Interviewer: The target is a nucleotide-diphospho-sugar transferase domain-containing protein from Rhizobium radiobacter.

Target sequence: MLWLDTDAVVHDLSVPVTRFFVGEEVFIYASDNPYWRSPFNAGVFICKGILALELMLEWAALYRPDQWEKHGEQWRCRDARWAGPAYEQGSFVINILPKYSQSVLFKQLPWQVLQSPFPLDNSFTLHFAERFKANIGVYCAAFPQTRLAREE

Starting binder: LTELEPAIHAKAYRELVAAVQPIHDRADRGEISLEEAQRQIDEAAREKAEKYGLDPELTPGSLAAILLIP

The predicted pose of the binder on its target:
């Protein structure tokens, strides 16, 4: 399974997701951009099998409804820290990742592979996080979805 | 500045992406700092904007927004 946030895209359509599983890995992720200083970004990850399902259920169970308040039609976190403990990314980094980060079941890829906000030579997916969302339009114009047909 | 032809903007973006790769590679090898890499990327973005007649300060998001720093 490939997970993509709404601001993430597949850049290299020639790469099958199965190519990332070369051993016992069941969960494949990447760090953020070096300036963002997170060992995990929730915008893109790749997983398989029953153990990955169990990890996703464990992660979902970390949700703390008492940290969220409804303001009109929107929900806001009482703890506004960037990617903090109440956010899905922060909860994973604090509670899940330390249990498995040295396991052969988990594989960290370079941030350029999954989480880059712009195309690099080794990018599989791009994540147009935050202000980079403004670039999705020009990216799609510059790298049209038909590039596989033209490359062949 | 008003709307520009999408093909011109896309061409400028492709050229900028190609120019960013060697800057990124030097930073990734530790040959320049992340701050210096960002400065060089910003300079390359201005150069591409000027080459294609785009406003480097008001270009709709794309060329000025290739930043490593959030």
């Amino acid at each position: 399974m490939l997970w993509l946030d709404t601001d993430a895209v597949v850049h290299d359509l020639s790469v099958p997701v199965t190519r990332f599983f070369v051993g016992e890995e069941v969960f494949i992720y990447a760090s953020d951009n070096p300036y963002w200083r997170s060992p995990f970004n929730a915008g893109v990850f790749i997983c398989k099998g029953i153990l990955a399902l169990e990890l996703m259920l464990e992660w979902a169970a970390l949700y703390r409804p008492d940290q969220w308040e409804k303001h009109g039609e929107q929900w806001r976190c009482r703890d506004a820290r960037w990617a903090g403990p109440a956010y899905e990314q922060g909860s994973f980094v604090i509670n899940i990742l330390p249990k498995y980060s040295q396991s052969v079941l988990f594989k960290q890829l370079p941030w350029q592979v999954l989480q880059s906000p712009f195309p690099l030579d080794n990018s599989f997916t791009l994540h147009f996080a935050e202000r980079f969302k403004a670039n999705i339009g020009v990216y799609c114009a510059a790298f049209p979805q038909t590039r596989l047909a033209r490359e062949e | 500045l008003t709307e520009l032809e999408p093909a011109i903007h896309a061409k400028a973006y492709r050229e900028l992406v190609a120019a960013v790769q060697p800057i990124h590679d030097r930073a990734d090898r530790g040959e320049i700092s992340l701050e210096e890499a960002q400065r060089q990327i910003d300079e390359a973005a201005r150069e591409k904007a000027e080459k294609y007649g785009l406003d480097p300060e008001l270009t709709p998001g794309s060329l000025a927004a290739i930043l490593l720093i959030p």

Designer: All structures and binding outcomes here are computed, with nothing measured.

Interviewer: The first round mutates the binder with T2->S and T59->V, at loop positions with no steady target contact. How would you characterise the outcome?

Designer: Predicted binding is about unchanged. Neither new side chain engages the target, so the starting binder remains the template.

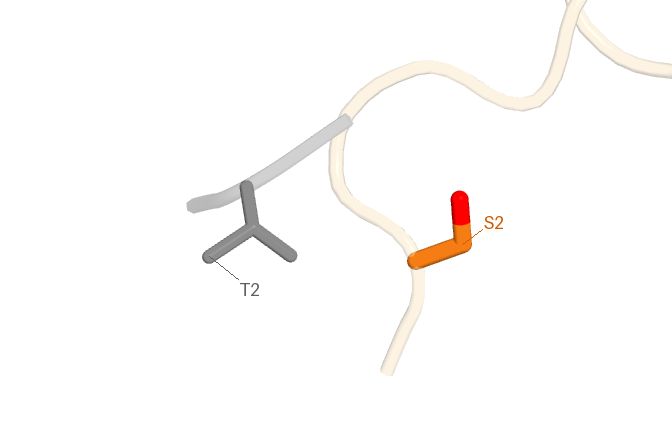
T2->S, with no target residue close enough to draw; in close-ups, old side chains are gray, new ones orange and target residues blue. Each close-up shows one of several predicted models, with close polar atoms joined by dashes; a bond that most other predictions lack is treated as absent in the text.

Interviewer: Next come Q21->K and E35->W. Q21, in helix 1, lies against target L120 and D121, hydrogen-bonding to the latter's backbone. E35, in helix 2, grazes target Y35. Does affinity improve?

Designer: No, predicted affinity drops sharply, and no reliable pose emerges. Lysine may not reproduce the amide's hydrogen bond, or tryptophan may be too bulky.

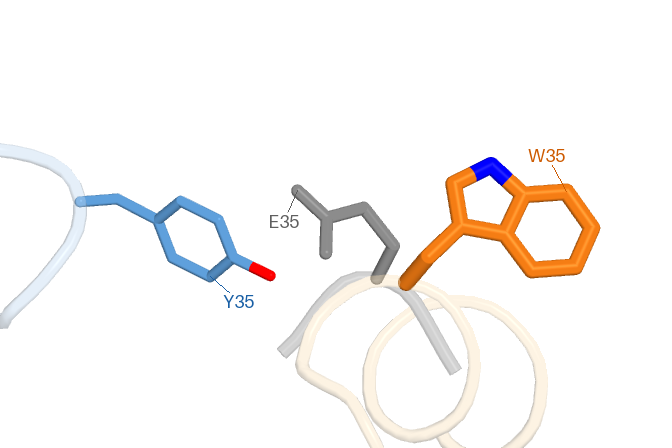
E35->W beside target Y35, overlaid on the template's pose.

Interviewer: Now H9->A, A10->E, Q21->K and L67->Q. In helix 1, H9 touches target V138 and A10 meets target A141 and A142. Q21 has its backbone bond, and L67 brushes target N33. Tighter, looser or the same?

Designer: Much looser in the prediction, with no dependable placement. Glutamate plausibly suits that nonpolar patch poorly, though any of the mutations could be responsible.

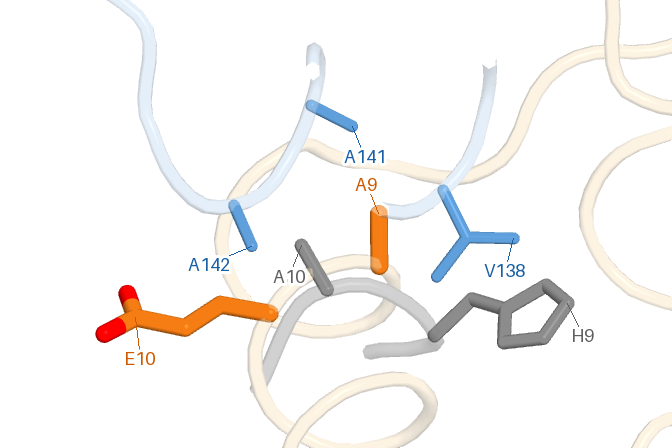
A10->E and H9->A with target V138, A141 and A142.

Interviewer: What's the outcome of A10->I with I66->K? A10 faces those target alanines, and I66, in strand 2, rests on target F118.

Designer: A large predicted reduction, leaving the pose uncertain. Position 10 may have room only for something small, and lysine puts a charge where a hydrophobic side chain meets an aromatic ring.

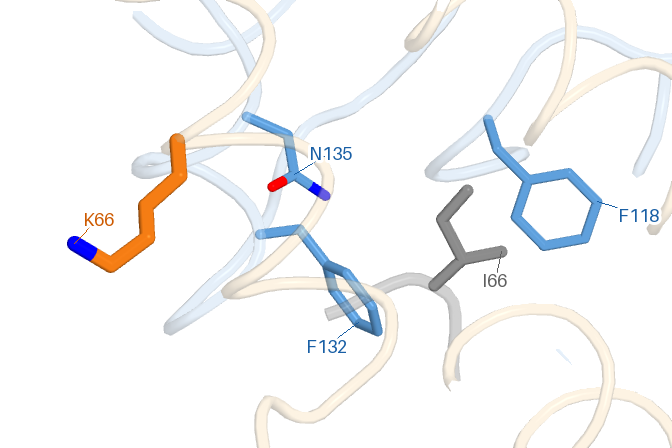
I66->K near target F118, F132 and N135, overlaid on the template's pose.

Interviewer: Do P56->V in strand 1 and A64->G in the following loop improve binding? Neither original residue holds a target contact.

Designer: Yes, predicted binding improves, and this becomes the template. V56 stays clear of the target, while G64 skims target F118 and F132. The pose shifts: binder E57 forms a salt bridge with target R131, T59 meets target F132, and G61's backbone bonds to target N33. Binder I66 leaves target F118, and some other packing is lost. Removing proline and adding glycine may let this segment settle differently.

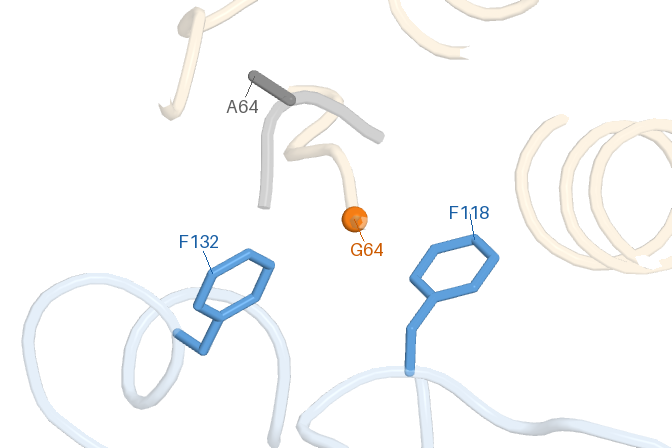
A64->G with target F118 and F132, the old binder overlaid on the new pose.

Interviewer: What happens with L34->I and I66->Y? L34, in helix 2, nestles against target P34 and Y35, with a backbone hydrogen bond to Y35. I66 now contacts target R131, F132 and N135.

Designer: Binding likely goes down. I34 keeps only the Y35 packing, and Y66 only a backbone bond to target N135. Binder G61 and A65 also lose backbone bonds. Shape seems to matter here beyond simple hydrophobicity.

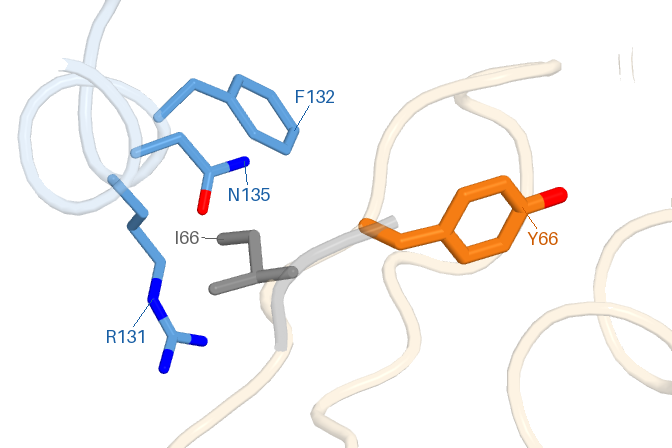
I66->Y with target R131, F132 and N135.

Interviewer: Characterise Y13->L with S62->L. Y13, in helix 1, spans target F118, P119, N135, V138, Y139, A142 and F143. S62, in the loop, touches target F132 and bonds through its backbone to target N33.

Designer: Predicted binding is severely impaired, without a credible pose. Leucine probably cannot fill the tyrosine's broad site, and it may crowd the loop at 62.

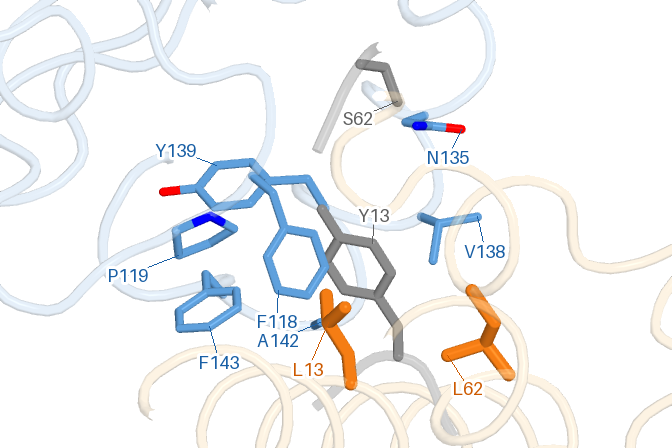
Y13->L and S62->L, with target residues including F118, Y139 and F143.

Interviewer: Does affinity improve with L34->Q and S62->Y, replacing the leucine on target P34 and Y35 and the serine by target N33 and F132?

Designer: No, computed affinity falls steeply and the placement is unresolved. Glutamine may be too polar for those rings, or tyrosine too large for the loop.

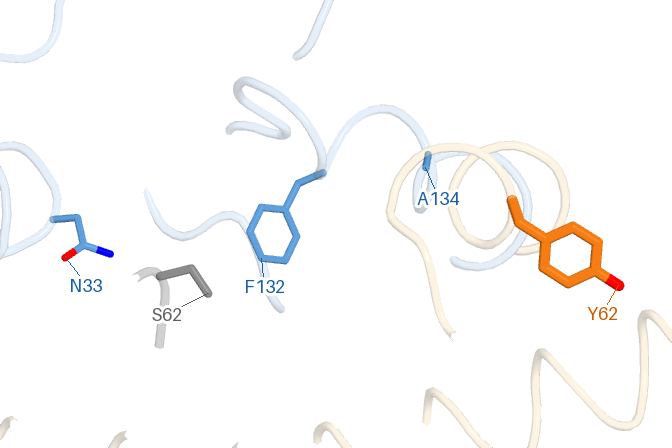
S62->Y near target N33, F132 and A134, overlaid on the template's pose.

Interviewer: Your verdict on L16->A and G61->Y? L16, in helix 1, leans on target F118, and G61 has its backbone bond to target N33.

Designer: Looser, by prediction. A16 loses contact, and Y61 gives up the bond while only grazing target F118. The pose moves, taking binder Y13 and V17 off that ring too. Losing hydrophobic cover there is a plausible cost.

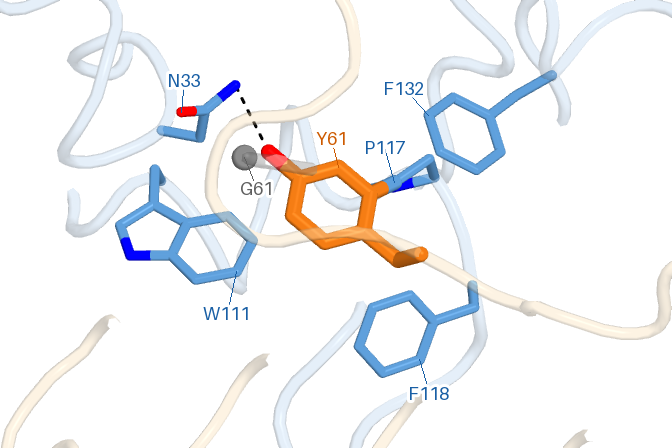
G61->Y with target N33, F118 and neighbours, the old binder overlaid on the new pose.

Interviewer: What's the outcome of Y13->F, Q21->F, L34->V and L67->M? The first three sit at target F118 and its neighbours, L120 and D121, and P34 and Y35, respectively. L67 now brushes target N135.

Designer: A large computed reduction, with no trustworthy pose. Three well-connected positions change together, so this cannot show whether Y13 needs its hydroxyl.

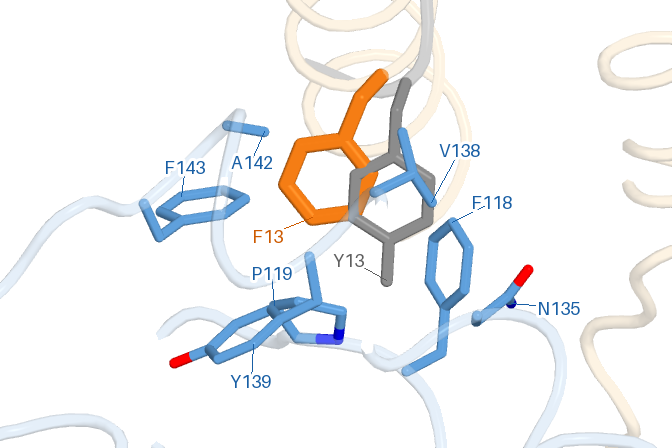
Y13->F with target residues including F118, N135 and Y139, overlaid on the template's pose.

Interviewer: Do L34->P and G64->A improve binding? L34 covers target P34 and Y35, while G64 skims target F118 and F132.

Designer: No, they worsen predicted binding. Both new residues lose contact, the pose shifts, and binder E57's salt bridge disappears. Proline cannot donate a backbone hydrogen bond, and restoring alanine may undo the earlier loop rearrangement.

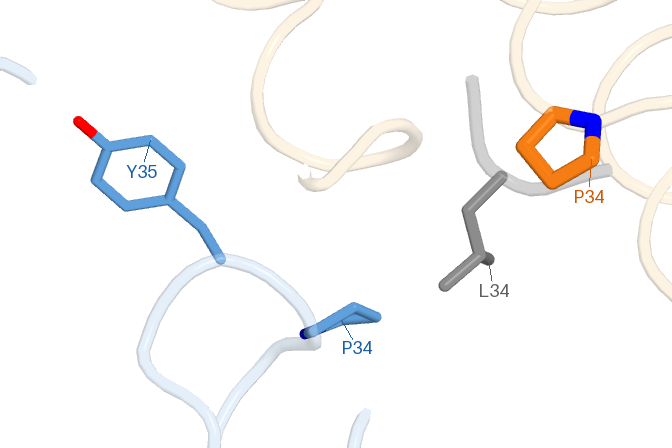
Binder L34->P beside target P34 and Y35.

Interviewer: What happens with T59->V and S62->G? Both original residues touch target F132, and S62 has its backbone bond to target N33.

Designer: Binding likely goes up, making this the template. V59 stays on F132, and G62 keeps only the backbone bond. T59->V appeared in the neutral opening round, but the position now faces a ring, which may favor valine. Glycine could also ease the turn; the effects aren't separated.

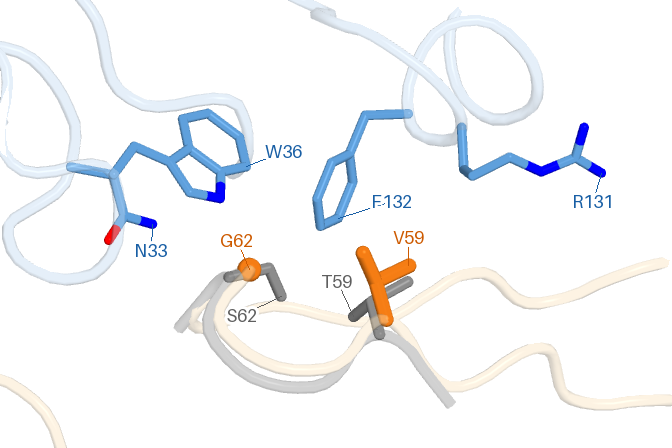
S62->G and T59->V with target N33, W36, R131 and F132.

Interviewer: Characterise V20->A with G62->E. V20, in helix 1, contacts target F118, and G62's backbone holds target N33.

Designer: Impaired binding is predicted. E62 hydrogen-bonds to target N33 and W36 and lies against W36 and F132, but binder G61 loses its bond and A20 no longer reaches target F118. Those losses apparently outweigh the new contacts.

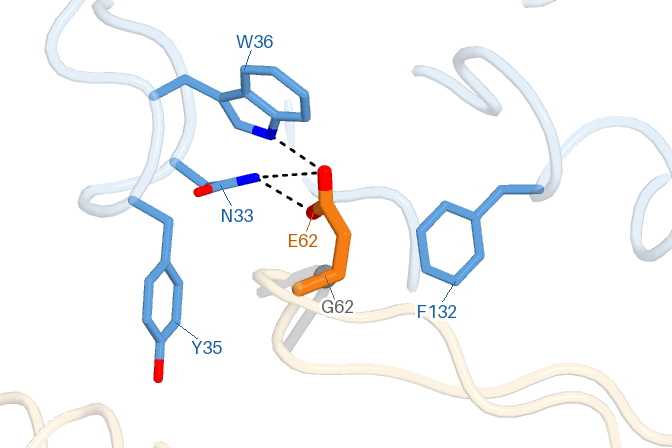
G62->E with target N33, Y35, W36 and F132.

Interviewer: Does affinity improve with R14->Q and L67->K? R14, in helix 1, touches target A142, and L67 just reaches target N135.

Designer: No, modelled affinity drops a long way. Q14 keeps the A142 contact and bonds to its backbone, while K67 has no steady partner. Despite gains elsewhere, binder Y13, L16 and V17 all leave target F118. That may be the cost, though the mutated residues' own contacts don't explain it.

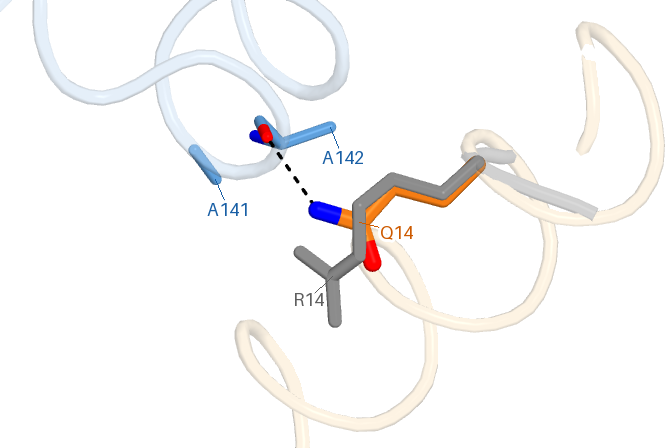
R14->Q with target A141 and A142.

Interviewer: Tighter, looser or the same with Y13->F, L34->A, G61->R and L63->K? Y13 occupies its broad site, L34 covers target P34 and Y35, G61 bonds to target N33, and the loop's L63 meets target N33, Y35 and W111.

Designer: Far looser in the prediction, with no settled pose. Shrinking L34 and charging L63 could both strip hydrophobic packing from target Y35, but no mutation can be singled out.

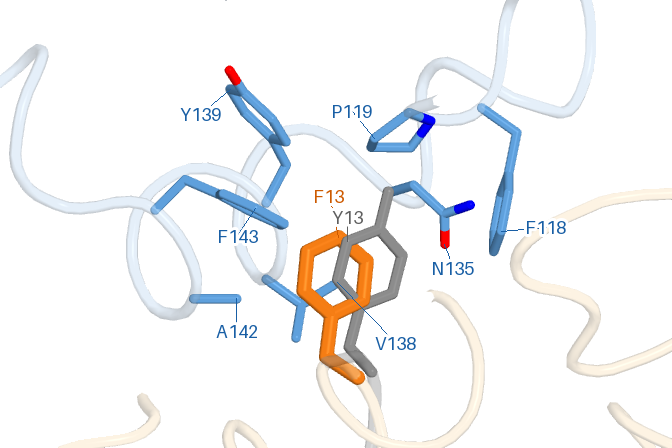
Y13->F with target residues including F118, Y139 and F143, overlaid on the template's pose.

Interviewer: What's the outcome of L34->D with G61->Y, again replacing the leucine at target P34 and Y35 and the glycine at target N33?

Designer: A large predicted reduction, and the pose is unreliable. Aspartate brings charge against two rings, and tyrosine may distort the turn.

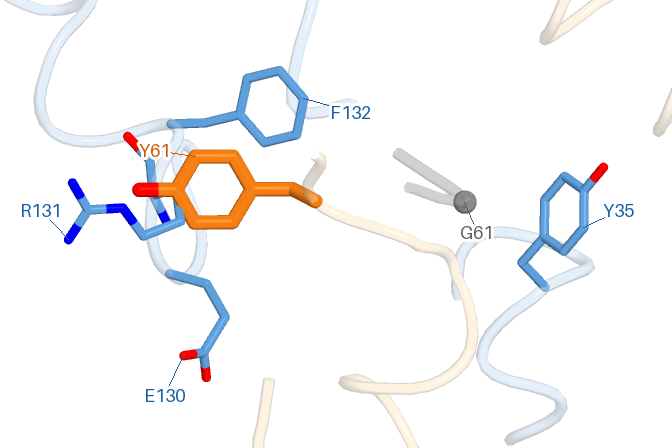
G61->Y near target Y35, E130, R131 and F132, overlaid on the template's pose.

Interviewer: Do L1->S, T2->S, D25->N and L68->R improve binding? The first three have no steady target contact, and L68, in strand 2, grazes target A134.

Designer: Yes, predicted binding improves, and all four carry forward. The first three still make no contact, and R68 only grazes target A134. Binder L63 picks up target P34, but the contacts don't clearly explain the gain.

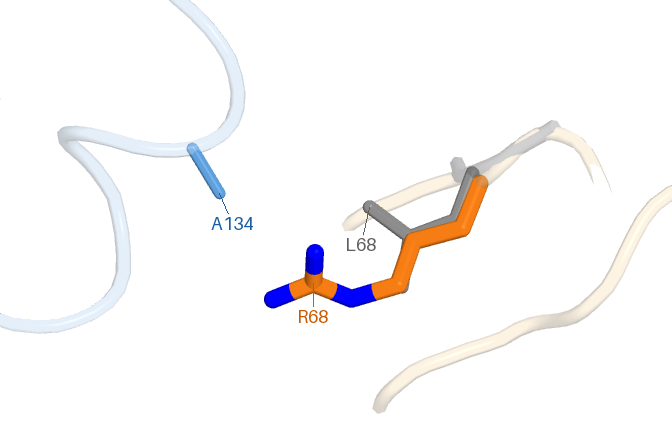
L68->R beside target A134.

Interviewer: Which design is best overall?

Designer: That last template, predicted to bind far better than the start, with a confidently modelled interface. It carries L1->S, T2->S, D25->N, P56->V, T59->V, S62->G, A64->G and L68->R.

Final binder: SSELEPAIHAKAYRELVAAVQPIHNRADRGEISLEEAQRQIDEAAREKAEKYGLDVELVPGGLGAILRIP

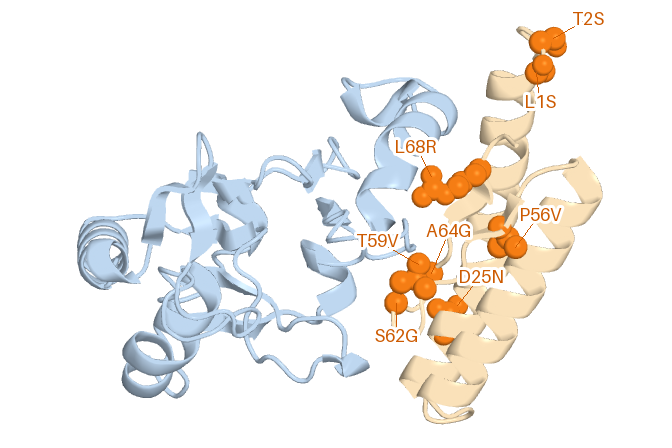
The final complex, with the target pale blue, the binder pale orange and side chains that differ from the start as orange spheres.

Interviewer: What does this target want from a binder?

Designer: Mutations always came in groups, so individual preferences are inferences. The predictions favor a hydrophobic face on helix 1: binder Y13, L16, V17 and V20 around target F118, and a small A10 against target A141 and A142. They favor keeping R14 and Q21, which bond to the target backbone at A142 and D121.

Binder L34 and L63 supply hydrophobic packing on target P34 and Y35; every variant replacing L34 fares worse. Around target R131 and F132, the predictions favor acidic E57 and aliphatic V59 and I66. Glycines at binder positions 61, 62 and 64 appear to shape the loop, with the first two bonding to target N33. The things to avoid are bulk in that loop, charge at the hydrophobic contacts, and uncovering target F118.